# A minibinder against a MarR family regulator

The target is a MarR family DNA-binding transcriptional regulator from Actinomycetes, or possibly one domain of it. Its site is mostly helical, with adjoining loops and a strand, and mixes small hydrophobic patches with charged side chains.

Target sequence: MLDDRPFHAMRLVLREHGIRWQRALPDLTKPQYAVLAALAEATELEQNLLVEAAASTKATLADLLARLEAQGVVERRTEPRDRRRRFVSLTDKGREIYAAARPRADAVSETFLRELEPDDRRELTRLLSLMVDSRGR

Starting binder, 66 residues: MKDFKSINEQYSEYLRLLREYSGEEFERRKEELFRPLRAYLYARMDPERAEFYFGIFKRAMRRNEQ

Predicted starting complex, target first:
């Protein structure tokens, strides 16, 4: 219990974030939004890079992309000389959905971040990134 | 097209390095590859977004290198 205090706190923050996300963006999951956000700046990204953008597995991302493609939100192309490499881009509809979602997603984030001083926000991001980038087991 | 070309091309080049090199030579070439990518991202977007894309790339590499 005591040894897991940071992870319990993180679970509480993520639970509350999820509640506010659902109210603000009921039709777009956090992983779907992460995919749209990644594609909005990059125009097109290889699908293996999107696995990391969605913080997901290859199988879960494949299902997510199939749903977005069926909705006309994204489109995919296969590399002609290597059919295992797929590239994903936003459609015009996808760009419109992202543009409408972004201010609502930002507002959810700001609800939690406004209580932190700017230096504390940077330090929080640094510490979380250190944990994610660890090379250990 | 530039952002698109640079990110995907750097990943393609990384995969080539992973296949062709090992040890210190791989690590040296990997570092030489990332320096231009990081600078490119910072020149085109705010620091938070640049770190997001750079983070995606780093995590994809870790997954490949196990």
């Amino acid at each position: 219990m005591l040894d897991d205090r940071p992870f319990h706190a993180m679970r509480l923050v993520l639970r509350e974030h999820g509640i506010r996300w659902q109210r603000a963006l009921p039709d777009l999951t956090k992983p779907q939004y992460a995919v749209l956000a990644a594609l909005a700046e990059a125009t097109e990204l290889e699908q293996n890079l999107l696995v990391e953008a969605a913080a997901s597995t290859k199988a879960t991302l494949a299902d997510l992309l199939a749903r977005l493609e069926a909705q006309g939100v994204v489109e995919r192309r296969t590399e002609p000389r290597d059919r295992r490499r797929r590239f994903v881009s936003l459609t015009d509809k996808g760009r419109e959905i992202y543009a409408a979602a972004r201010p609502r997603a930002d507002a959810v984030s700001e609800t939690f971040l406004r209580e932190l001083e700017p230096d504390d926000r940077r330090e929080l991001t640094r510490l979380l990134s250190l944990m994610v980038d660890s090379r250990g087991r | 097209m530039k952002d698109f070309k640079s990110i995907n091309e750097q990943y393609s080049e990384y995969l080539r390095l992973l296949r062709e090199y090992s040890g210190e030579e791989f690590e040296r070439r990997k570092e030489e590859l990332f320096r231009p990518l990081r600078a490119y991202l910072y020149a085109r977007m705010d620091p938070e977004r640049a770190e997001f894309y750079f983070g995606i790339f780093k995590r994809a590499m870790r997954r490949n290198e196990q």

All structures and binding outcomes here come from computation, not experiment. Each mutant is built on the best design so far, called the template, and compared with it. Residues belong to the binder unless identified as the target's.

## Helices 1 and 3 against the target

The first mutation, I7V, shortens a helix 1 side chain that rests on target L45. The predicted effect is positive, and this mutant becomes the template. V7 still touches target L45, while F57 and A60 gain contacts with target L45 and L49, respectively. Some contacts around target A38 are lost. The smaller residue may let helix 3 settle against the two leucines.

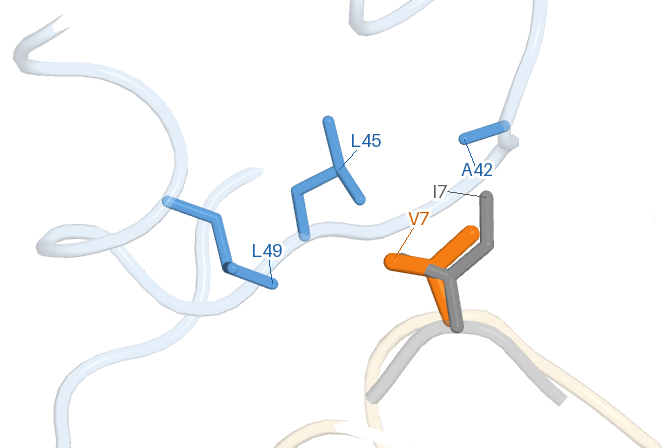
I7V beside target A42, L45 and L49, with the old side chain gray, the new one orange and target residues blue. Throughout, dashed lines are the polar contacts of just the one model drawn; the text goes by what most predictions agree on, which may be fewer bonds.

R49K and K58R come together on helix 3. R49 forms a salt bridge with target E41 near the like-charged target R102, and K58 has no steady partner. Predicted binding is weaker. K49 keeps the bridge and R58 adds one to target D133, but M45, F57 and R59 lose packing contacts, which may outweigh the gain.

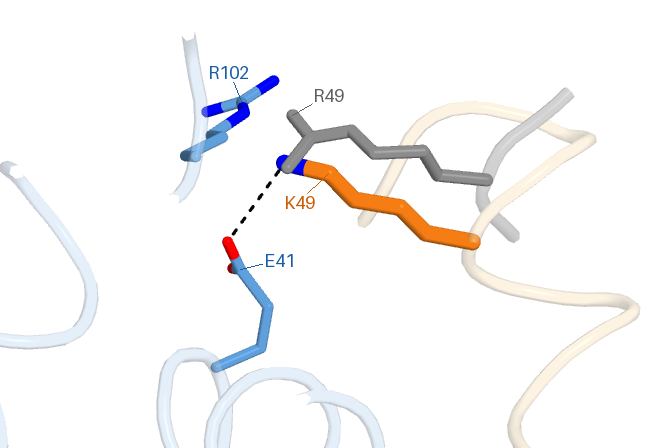
R49K with target E41 and R102.

V7I restores the larger residue against target L45, while R49T replaces the arginine paired with target E41. This mutant comes out behind in the prediction. The binder shifts, I7 only grazes target L45 and L49, and T49 scarcely reaches target E41. F57 and A60 lose their leucine contacts, so both poorer packing and the missing salt bridge could contribute.

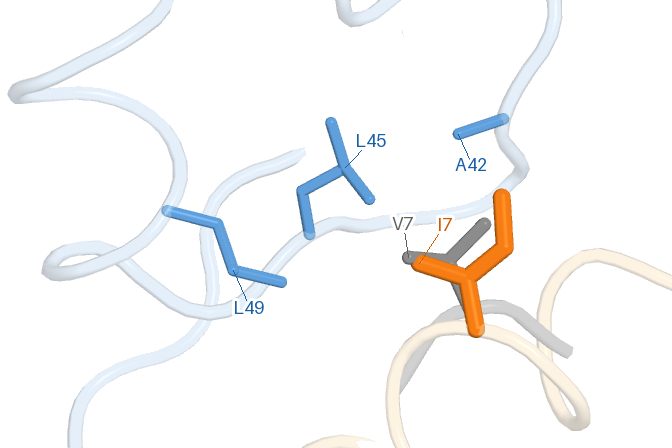
V7I near target A42, L45 and L49.

A60F and M61V alter two helix 3 residues that lie against target L49, with A60 also touching target E52. The pair is predicted to diminish binding sharply, and no reliable bound arrangement emerges. Phenylalanine may not fit where alanine sits, and valine is a poorer helix former than methionine, but neither is tested alone.

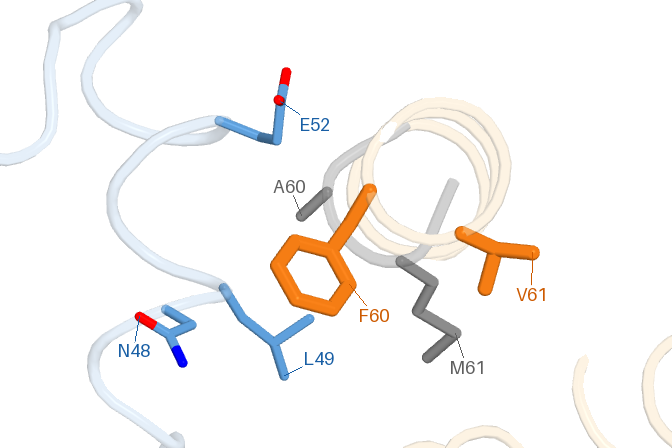
A60F and M61V with target N48, L49 and E52.

Y53F removes the hydroxyl from a helix 3 ring lying over target A38 and E41. The change is expected to hurt. F53 keeps both contacts, and elsewhere K58 and R62 reach target D133 while A60 leaves target E52. These contacts do not clearly explain the result, though a polar ring tip may suit the neighboring glutamate.

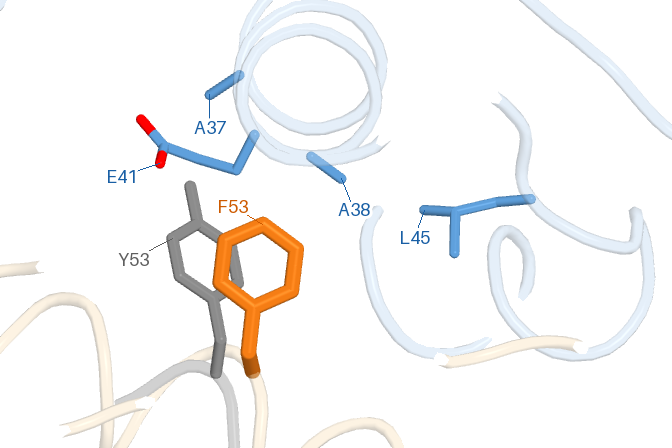
Y53F among target A37, A38, E41 and L45.

## The target's loop and adjoining helices

N8V and Y11V both fall on helix 1. N8 hydrogen-bonds to the backbone of target loop residues E44 and E46 and touches target L45 and F87, while Y11 covers target E46, N48 and L49. The predicted effect is strongly negative, and the binder cannot be placed with confidence. Valine offers neither asparagine's hydrogen-bonding amide nor tyrosine's broad ring, so either loss could be responsible.

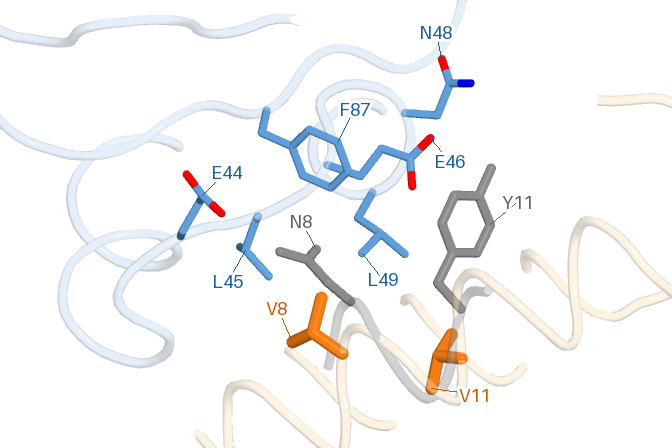
N8V and Y11V, overlaid on the template's pose, with target E44, L45, E46, N48, L49 and F87.

The next mutant combines V7R, at the contact with target L45, and I56H, where helix 3 meets target E52 and A53. Predicted binding is much weaker. With no dependable complex to inspect, one plausible reason is that charged or polar groups are costly to bury where aliphatic side chains sit.

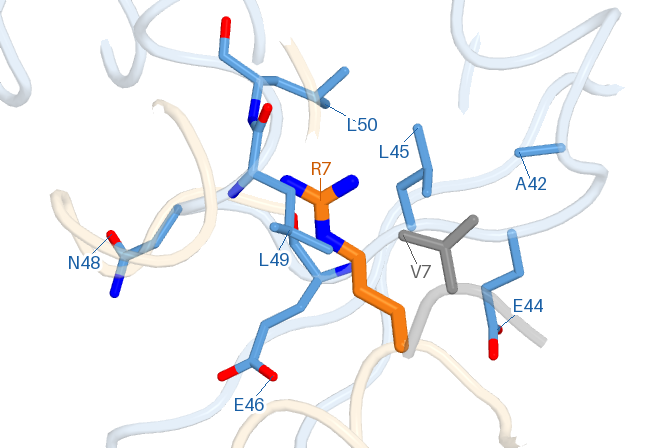
V7R, placed on the template's pose, near target residues including L45, E46 and L49.

R63P replaces a helix 3 residue that leans on target V51 and forms a salt bridge with target E52. It comes with Q66L, at a terminal residue without a steady contact. Together they are expected to hurt. Neither new residue engages the target, and A60 and M61 each lose packing. Proline removes the charge pair and probably disturbs the end of the helix.

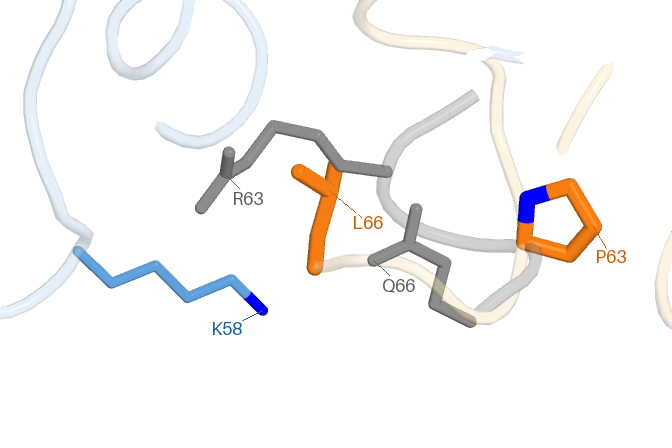
R63P and Q66L with target K58, the old binder overlaid on the new pose.

M45Q changes a loop methionine that touches target E41, and Q66M changes the free terminal residue. The mutant comes out far behind in the prediction, with no trustworthy placement on the target. The lost contact alone hardly explains so large an effect. M45 might also support the binder's own fold, although Q66M cannot be excluded.

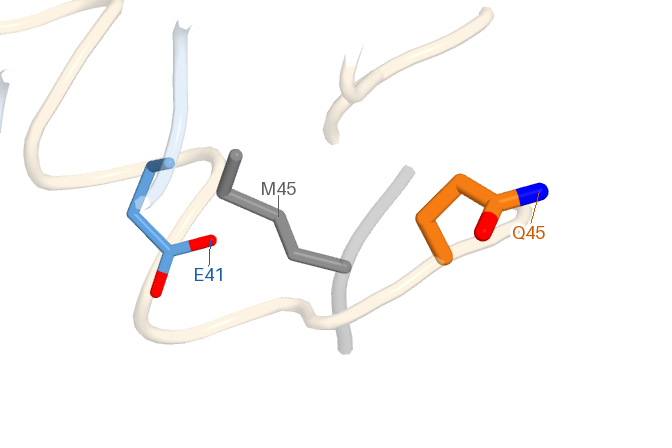
M45Q, superimposed on the template's pose, beside target E41.

## Helix 3 and the target's acidic residues

K58R now appears alone, at a lysine with no lasting target contact. Its predicted effect is negative. R58 bridges to target D133, but the binder shifts. F52 and Y53 gain contacts around target A38, while F57 and A60 come off target L45 and L49 and M45 leaves target E41. In this template, the bridge seems to come at the cost of packing.

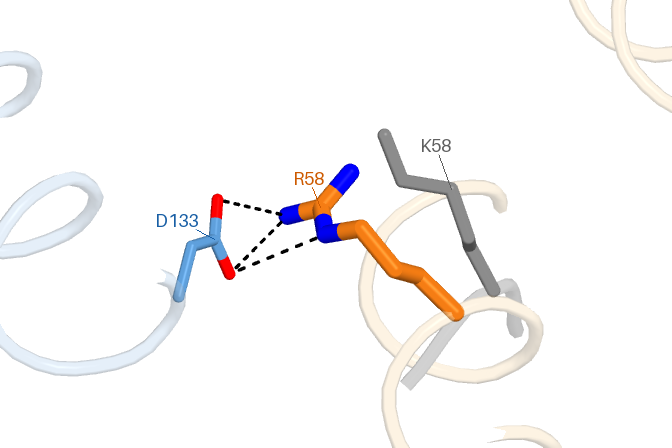
K58R and target D133.

R59E reverses a charge that pairs with target E52 and D133, on a side chain that also touches target V132. The accompanying R62S changes a residue without a steady partner. Predicted binding is weaker. S62 remains unengaged, and E59 sits close to both target carboxylates, so attraction probably gives way to repulsion.

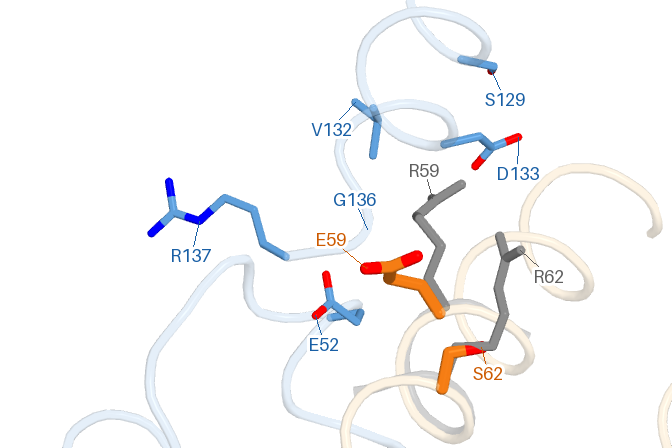
R59E and R62S near target residues including E52, V132 and D133.

R49Q neutralizes the partner of target E41, and I56Y enlarges the residue on target E52 and A53. The combination is predicted to diminish binding. Q49 trades the salt bridge for a hydrogen bond. Y56 keeps the old contacts, reaches target A38 and hydrogen-bonds to the backbone of target L49, but A60 and R63 lose packing on target E52. The lost charge or the ring's bulk may cancel those gains.

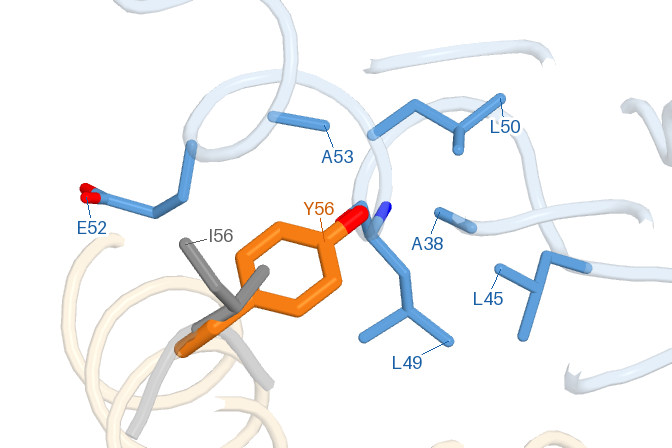
I56Y with target residues including A38, L49, E52 and A53.

R59Y puts a ring in place of the arginine bridging target E52 and D133, alongside R62K at an unengaged position. This mutant falls behind in the prediction. Y59 still lies against target E52 and V132 and hydrogen-bonds to target R135, while K62 finds no partner. As with R59E, the salt bridges disappear, suggesting that position 59 needs positive charge as well as bulk.

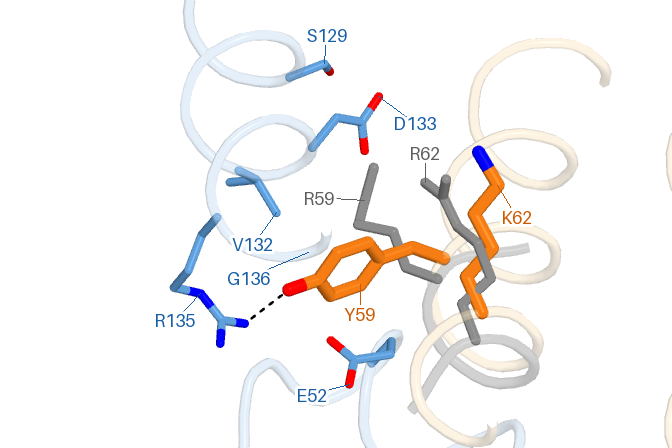
R59Y and R62K with target residues including E52, V132, D133 and R135.

R49K returns at the bridge to target E41, near target R102, this time with R62E at a position lacking steady contacts. The pair is predicted to boost binding, and both mutations enter the template. K49 holds the bridge and is clear of target R102 in this model. E62 makes no steady contact, and M45 leaves target E41. Reduced repulsion is possible, but R49K also occurs in an earlier, unfavorable pair, so it cannot take the credit alone.

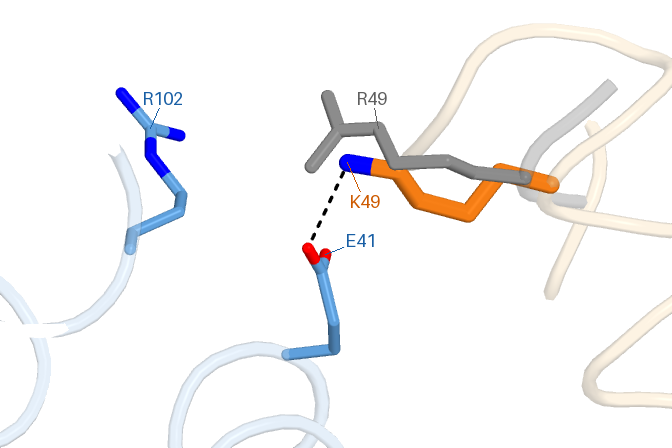
R49K beside target E41 and R102.

## Outer and inner faces of helices 1 and 3

E48A trims a helix 3 glutamate that only brushes target R122. Predicted binding is essentially unchanged, and the template keeps E48. A48 has no steady target contact, which suggests that this marginal charge pairing contributes little.

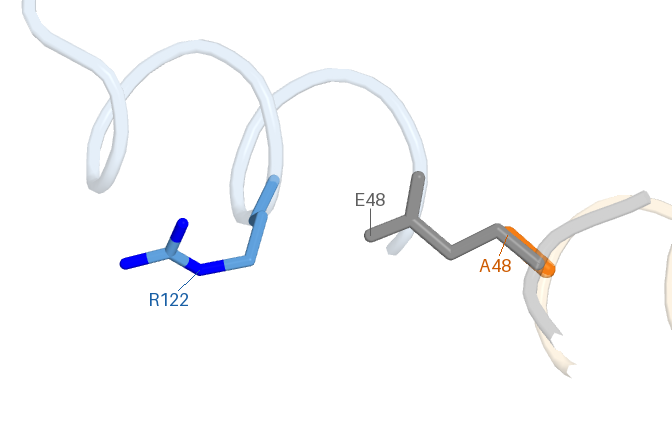
E48A and target R122.

Q10A on helix 1 is paired with K58R on helix 3, and neither old residue has a steady target contact. The mutant comes out ahead in the prediction and becomes the template. A10 stays off the target, while R58 bridges to target D133, now without losses elsewhere. Alanine may stabilize helix 1, or K49 and E62 may help accommodate R58. The contacts do not settle why this result differs from the earlier K58R mutants.

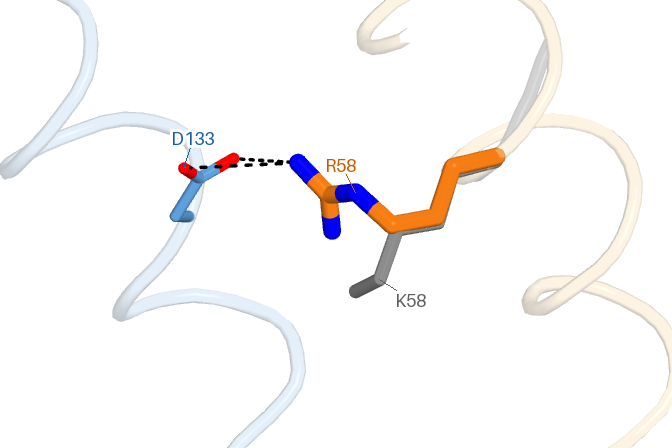
K58R alongside target D133.

N8Y replaces the asparagine bonded to the backbone of target E44 and E46, and Y53M replaces the ring on target A38 and E41. These mutations are expected to hurt greatly. Y8 retains only target F87 and M53 only target A38, while Y11, M61 and R63 also lose contacts. Losing the backbone hydrogen bonds is a likely contributor, consistent with the N8V mutant, though N8 is never changed alone.

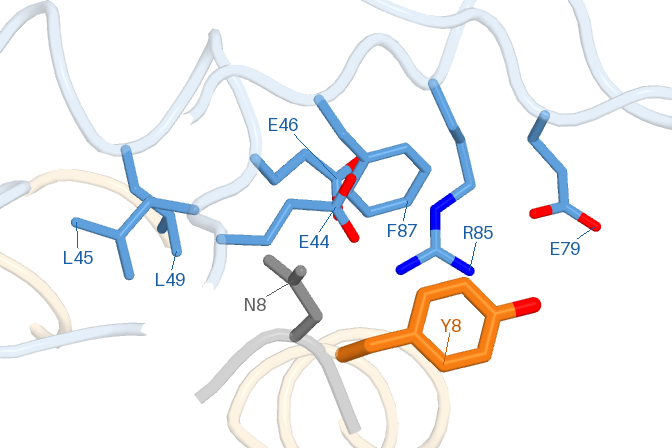
N8Y among target residues including E44, L45, E46 and F87.

## The whole interface

The best design carries I7V, Q10A, R49K, K58R and R62E, and its predicted binding is much stronger than that of the starting binder. Its interface is modelled with confidence.

Final sequence: MKDFKSVNEAYSEYLRLLREYSGEEFERRKEELFRPLRAYLYARMDPEKAEFYFGIFRRAMERNEQ

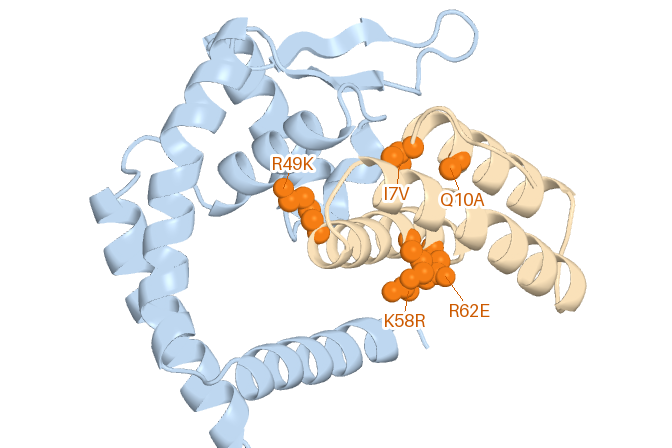
The final complex, with the target pale blue, the binder pale orange and side chains that differ from the start as orange spheres.

On helix 1, the predictions favor a compact valine at position 7 against target L45, an asparagine at 8 bonded to the backbone of target E44 and E46, and a tyrosine at 11 across target E46, N48 and L49. S12 adds a hydrogen bond to target R85, though it is never varied.

On helix 3, they favor tyrosine at 53 over target A38 and E41, and a close-fitting hydrophobic surface of I56, F57, A60 and M61 against target L45, L49, E52 and A53. Around that surface, positive side chains meet the target's acids: K49 pairs with target E41, R59 with target E52 and D133, and R63 with target E52. R58 adds a bridge to target D133, but is favored only in the design that also carries A10, K49 and E62.

The predictions argue against removing the hydroxyl of Y53 or gaining a salt bridge at the expense of packing on the target's leucines. Less certainly, because the evidence comes from paired mutations, they also disfavor replacing N8, Y11 or M45, putting bulky or polar residues at 7, 56 or 60, removing positive charge at 49 or 59, and placing proline at 63.